Biochemist: A tryptophan sits on a strand at this site of a Synechococcaceae glutaredoxin family protein. What meets it?

Structural biologist: The CDR3 loop of a nanobody, numbered here sequentially along its chain. Nothing is measured in a lab: the structures are computed, and each effect is judged from the predicted interface.

Biochemist: The target is MALTLVLFSRTGCCLCQQLEQRLRRLELPWPLEVRRIDADPALRLRYDLEVPVLAAADPGSGGWRDLPRPSPRLQGEALGRWLERAMATAAQARLGPPSSD

The starting binder is QVQLQESGGGVVGPGGSLRLACAFSGRTSNIVLIAWFRQTPGEERDFVAAILMNRPRTSYGDFVEGRFTITRDNAKNTVNLQMNFLKPEDTADYYCAALTRSEGNFYEWYWGQGTQVTVSS

The two are predicted to dock like this:
Amino acid sequence: MALTLVLFSRTGCCLCQQLEQRLRRLELPWPLEVRRIDADPALRLRYDLEVPVLAAADPGSGGWRDLPRPSPRLQGEALGRWLERAMATAAQARLGPPSSD
Amino acid sequence: QVQLQESGGGVVGPGGSLRLACAFSGRTSNIVLIAWFRQTPGEERDFVAAILMNRPRTSYGDFVEGRFTITRDNAKNTVNLQMNFLKPEDTADYYCAALTRSEGNFYEWYWGQGTQVTVSS
């Protein structure tokens, strides 16, 4: 199962638009899905004061895991490497410690 | 890990009222918010209302127009939807849903099985 990189965003959020542009300039190894919370009022309650938020979404479970915030100074290849580390960490969290049953 | 059970659906005339309840159990400390959605066959789910579990914040779908109120009853582990001035267009299956956050900031939705509300003359 491949993870999807998610950007939680809203209309009128300049930082959201800037981060989206920086992401779309990269050749990402995961699909990028922009989820606008404007049309999802439940997610607005969770994220309205925090967007932009990056997350790793797991299509198999239907859930997602919030990622850390990248520095605004990260761009280009440096941002790409940061994303690879963040997504790898999120992927390892899916495996977790072995279940004791 | 969270179980939801809706109740309170039924048949009512136009202008009537119903009170829906969503009972939640299991790992309830993981619940970030409870929401109500509705759906008619062949259509996408519409957002009705939501309430945060840790703060007194609520949100309503535009079509609600002040007619519905979502409240929380911590003693009974329920979230209730008071629906007043019901219209035929409110006829739908109503679903309770919980957005949970578990270890490692993992977010996931849990859904109830739905309760039917029918508004007819």

Binder N105 makes a backbone hydrogen bond with target D66, while Y107 hydrogen-bonds to target R46 and W64 and lies against D66. True or false: N105L+Y107D strengthens binding.

Structural biologist: False; predicted binding is far weaker, with no reliable pose. Aspartate may be repelled by target D66, though either mutation could be responsible.

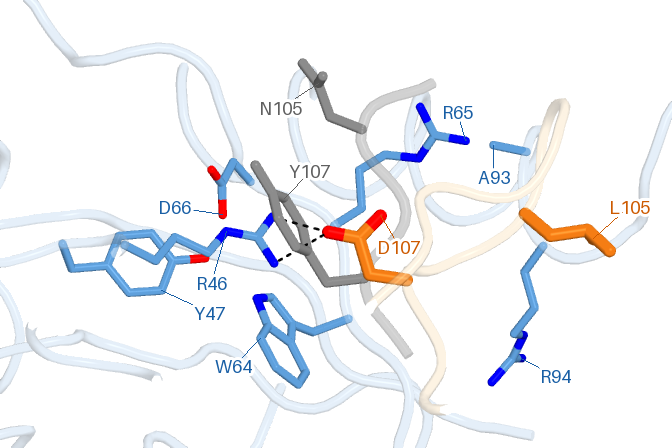
N105L+Y107D near target R46, W64 and D66, with old side chains gray, new ones orange and target residues blue. Dashes in these pictures mark polar contacts in a single prediction; the discussion ignores those that don't recur across predictions.

Biochemist: In CDR3, S102 makes no lasting contact and F106 rests on target G63, W64 and R65. Should I prioritize S102G+F106Y?

Structural biologist: No particular reason; predicted binding is about unchanged. Tyrosine keeps the ring packing and hydrogen-bonds to target S61, perhaps offsetting packing lost by binder A50 and W109.

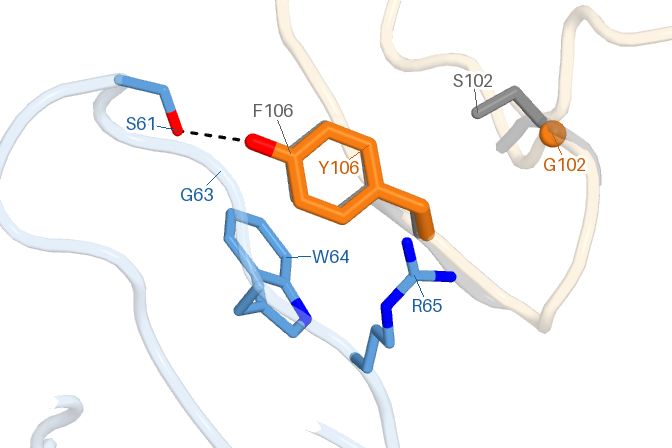
S102G+F106Y beside target S61, G63, W64 and R65.

Biochemist: A35 in CDR1 grazes target A42, S59 in CDR2 meets target L45, and L99 in CDR3 meets target W64. Rate A35K+S59K+L99G.

Structural biologist: Very harmful, the model suggests. No convincing pose emerges. Lysines probably suit these nonpolar neighbors poorly, and glycine removes a packing side chain.

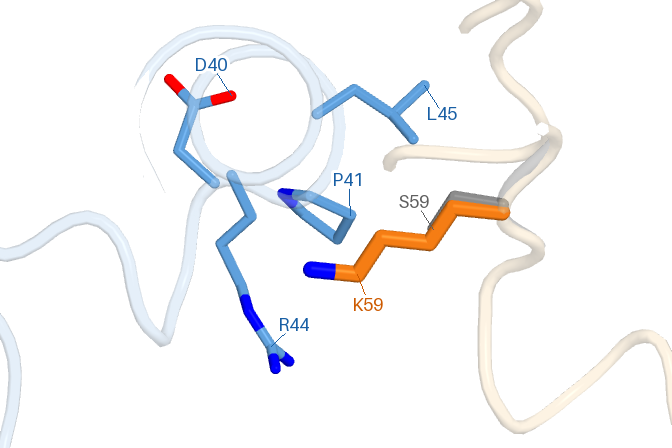
S59K, laid onto the earlier pose, near target P41, R44 and L45.

Biochemist: V32 in CDR1 brushes target R46, and N105 has its backbone bond to target D66. Would V32I+N105F make the complex more or less stable?

Structural biologist: Much less stable, by prediction, with no dependable pose. Bulk at 105 may disturb the loop, but V32I comes along too.

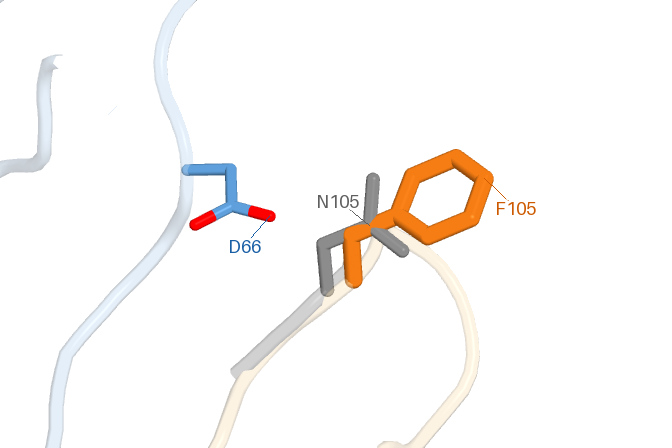
N105F beside target D66.

Biochemist: S59 touches target L45, and Y107 spans target R46, W64 and D66. Is S59Y+Y107K a weaker or stronger partner?

Structural biologist: Far weaker, the prediction says, and the pose is uncertain. Tyrosine could crowd target L45, or lysine could be repelled by target R46.

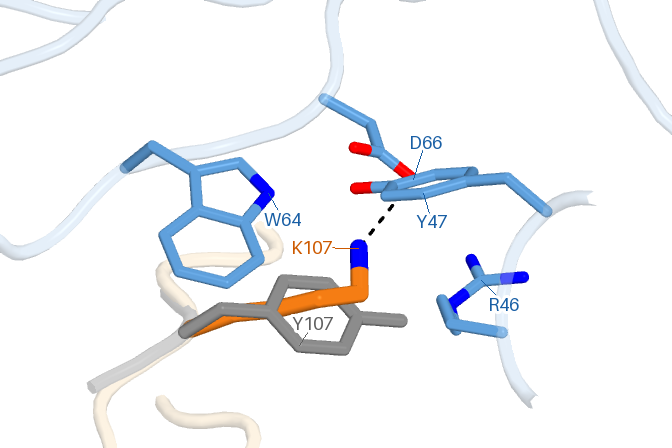
Y107K among target R46, Y47, W64 and D66.

Biochemist: N54 in CDR2 has no regular contact, while Y107 hydrogen-bonds to target R46 and W64. Does N54R+Y107Q bind less well than the running best?

Structural biologist: No, it is predicted to bind better and becomes the running best. Q107 hydrogen-bonds to target R46, Y47 and D66 and keeps the backbone bond to W64, though binder N105 loses its own bond. A neutral amide both donates and accepts, which plausibly suits these mixed charges. R54 stays out of contact, but its share isn't isolated.

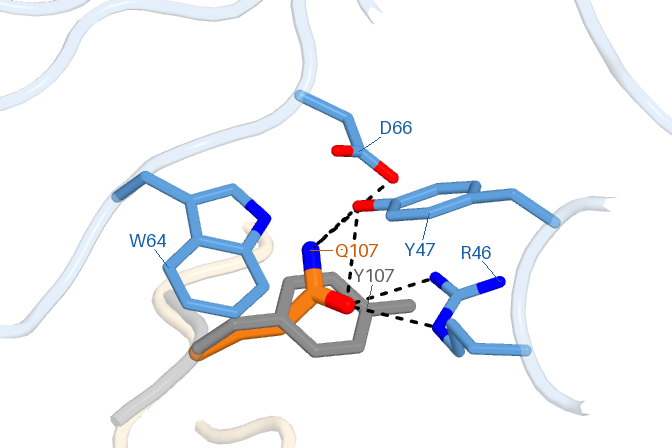
Y107Q among target R46, Y47, W64 and D66.

Biochemist: L52 in CDR2 lies on target L45, and N105 now only skims target W64, R65 and D66. True or false: L52F+N105S strengthens binding.

Structural biologist: False; computed binding drops sharply. Both replacements keep the same neighbors, so the contacts don't explain it.

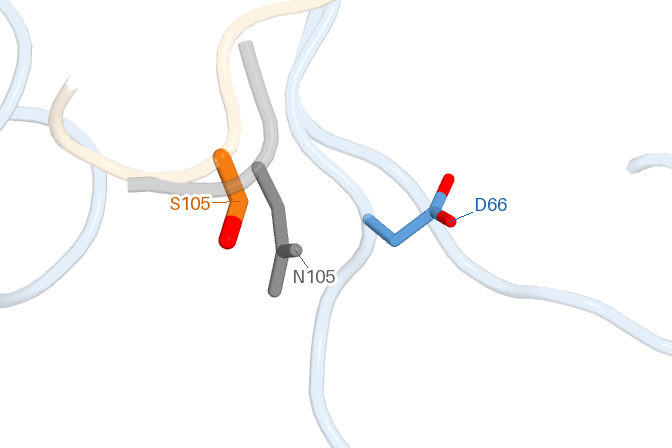
N105S beside target D66.

Biochemist: N105 skims that strand, and E108 in CDR3 hardly reaches target G63. Should I prioritize N105G+E108L?

Structural biologist: Yes; predicted binding rises, and both are carried forward. L108 settles against target S61 and G63. Binder F106 trades target G63 for L3 and R94, and binder R57 reaches target L49. Leucine probably covers this surface better than charged glutamate, while glycine may relax the loop.

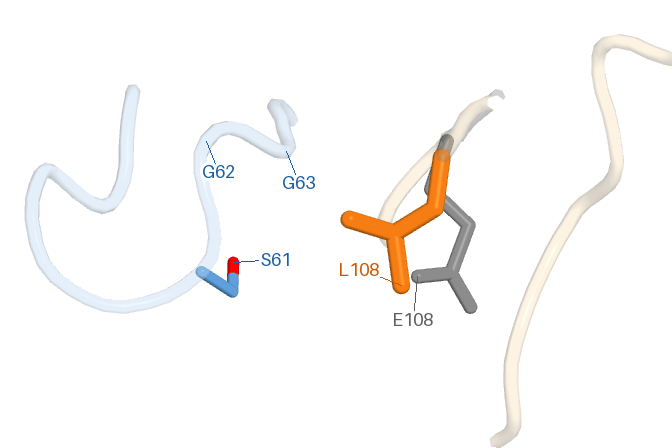
E108L beside target S61, G62 and G63.

Biochemist: S59 meets target L45, F106 contacts target L3, D58, W64, R65 and R94, and L108 covers target S61 and G63. Rate S59T+F106V+L108A.

Structural biologist: Strongly harmful in the model. T59 adds target P41, but V106 and A108 scarcely touch anything, probably being too short.

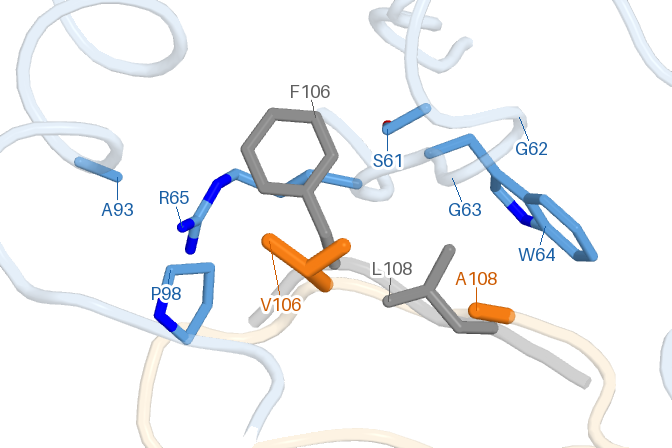
F106V+L108A near target S61, G63, W64 and R65.

Biochemist: In CDR2, R57 lies across target L45 and L49, and T58 grazes target L45. With R57P+T58L, is the complex more or less stable?

Structural biologist: Much less stable, as modelled. Neither replacement holds a contact, the pose shifts, and binder Q107 loses its bond to target Y47. Proline lacks arginine's long packing stem and may distort the backbone.

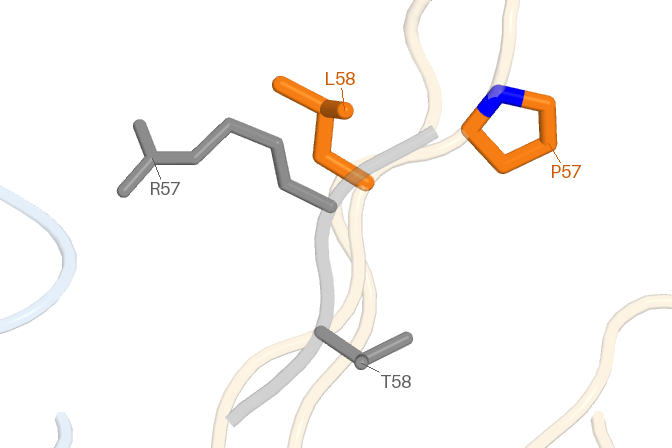
R57P+T58L, with the old binder laid onto the new pose and no target residue close enough to draw.

Biochemist: R55 in CDR2 brushes target L49, R101 in CDR3 sits near the like-charged target R46, and L108 covers target S61 and G63. Is R55Q+R101D+L108A weaker or stronger?

Structural biologist: Far weaker, it appears from the prediction. D101 forms a salt bridge with target R46, but Q55 loses touch, A108 barely reaches, and binder R57 and F106 shed contacts. Lost packing may outweigh the charge pair.

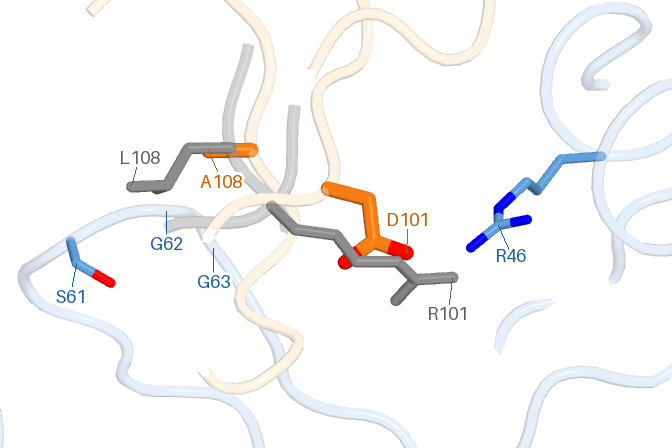
R101D+L108A near target R46, S61 and G63.

Biochemist: T58 grazes target L45, L99 rests on target W64, and L108 on target S61 and G63. Does T58G+L99V+L108A bind less well than the running best?

Structural biologist: Yes, far less well by prediction, with no trustworthy pose. All three side chains shrink, probably costing packing. L108A recurs in these losses, though never alone.

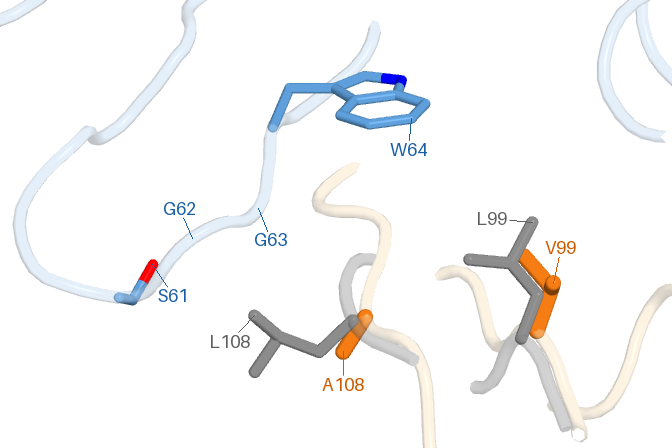
L99V+L108A near target S61, G63 and W64.

Biochemist: In CDR2, A50 just reaches target L45 and L52 sits against it. True or false: A50L+L52M strengthens binding.

Structural biologist: False; predicted binding is much weaker. Both contact target L45, and L50 adds target A42, but the pose moves and binder F47, R57 and S59 lose contacts. The extra bulk may wedge the partners apart.

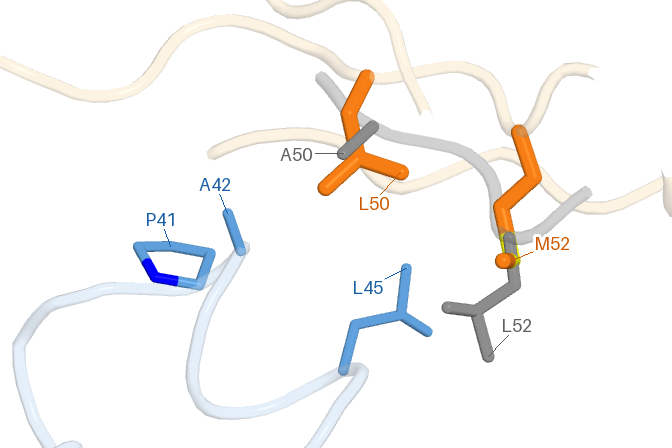
A50L+L52M against target P41, A42 and L45.

Biochemist: N30 in CDR1 and T100 and S102 in CDR3 make no persistent contact. Should I prioritize N30R+T100V+S102D?

Structural biologist: Yes; computed binding improves, making this the running best. None of them gains a steady contact, yet binder F106 reaches target A90 and Q107 adds a hydrogen bond to the backbone of target W64. The effect may be indirect, through loop shape.

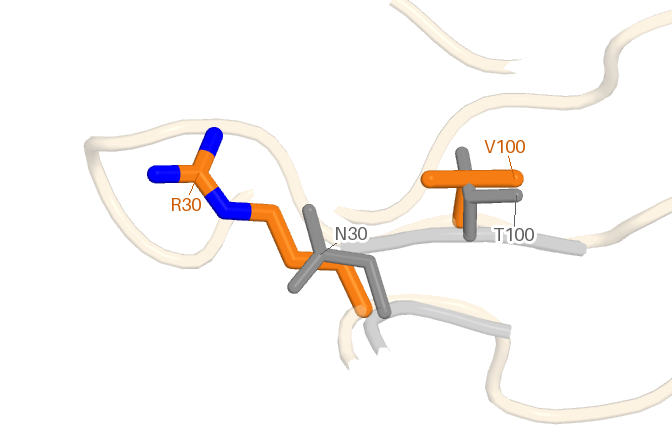
N30R+T100V, with no target residue close enough to draw.

Biochemist: In CDR2, I51 brushes target L45, and R55 now forms a salt bridge with target E50. Rate I51V+R55D.

Structural biologist: Most likely neutral, by prediction, so neither is kept. V51 still brushes target L45 and D55 loses the bridge, suggesting that it contributes little.

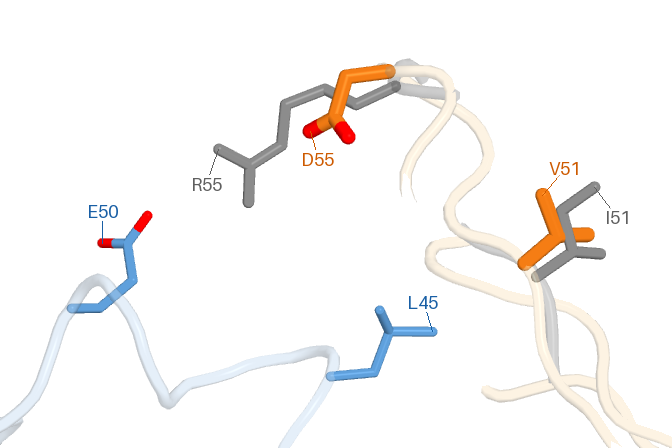
I51V+R55D near target L45 and E50.

Biochemist: Q107 hydrogen-bonds to target R46, Y47, W64 and D66, and W109 in CDR3 rests on target A42. Would Q107H+W109D make the complex more or less stable?

Structural biologist: Much less stable in the model, and the pose shifts. H107 keeps only target W64, and D109 touches nothing steadily. Losing either the polar network or the nonpolar cover could explain it.

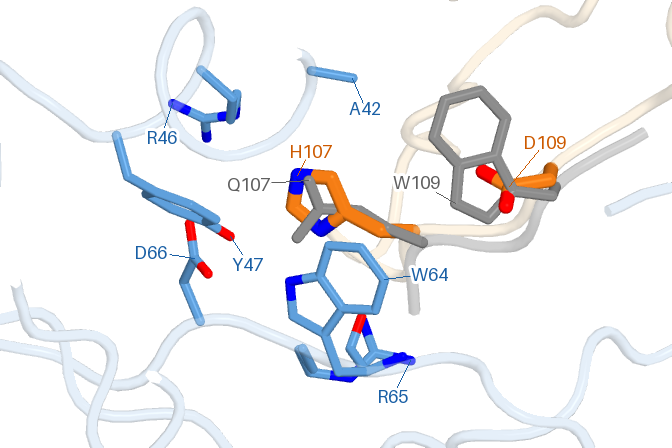
Q107H+W109D near target A42, R46, Y47, W64 and D66.

Biochemist: S59 meets target L45, L99 meets target W64, and F106 stretches from target W64 and R65 to A90 and R94. Is S59A+L99V+F106Y weaker or stronger?

Structural biologist: Apparently neither, by prediction, so the running best stands. A59 and V99 keep their packing. Y106 hydrogen-bonds to the backbone of target A90, while binder Q107 loses bonds, including that to target Y47. These conservative changes may roughly balance.

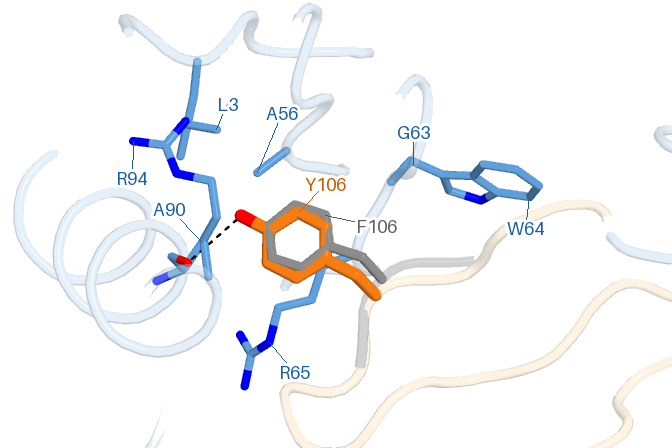
F106Y among target W64, R65, A90 and R94.

Biochemist: Which design is best overall?

Structural biologist: The one carrying N30R+N54R+T100V+S102D+N105G+Y107Q+E108L, with a confident modelled interface and far better predicted binding than the start.

Its sequence is QVQLQESGGGVVGPGGSLRLACAFSGRTSRIVLIAWFRQTPGEERDFVAAILMRRPRTSYGDFVEGRFTITRDNAKNTVNLQMNFLKPEDTADYYCAALVRDEGGFQLWYWGQGTQVTVSS

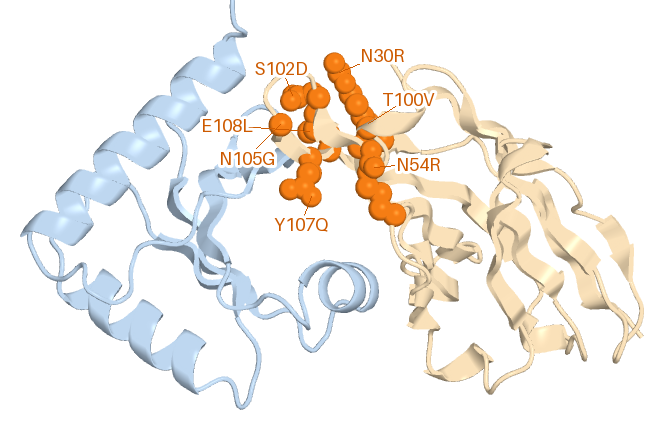
The whole final complex, with the target pale blue, the binder pale orange and side chains that differ from the start as orange spheres.

Biochemist: So what does this target want?

Structural biologist: The predictions favor a CDR3 lying along the target's W64 strand. In the binder, that means phenylalanine or tyrosine at 106, glutamine at 107 for target R46, Y47 and D66, leucine at 108, glycine at 105, and leucine or valine at 99. Binder F47, L52, R57, a small residue at 59, and W109 cover the target's nonpolar patch around P41, A42 and L45.

They disfavor charge at binder 107, bulk at 50, 59 or 105, and trimming 106 or 108. Salt bridges seem to matter less than fit. Because mutations come in groups, each of these preferences remains an inference.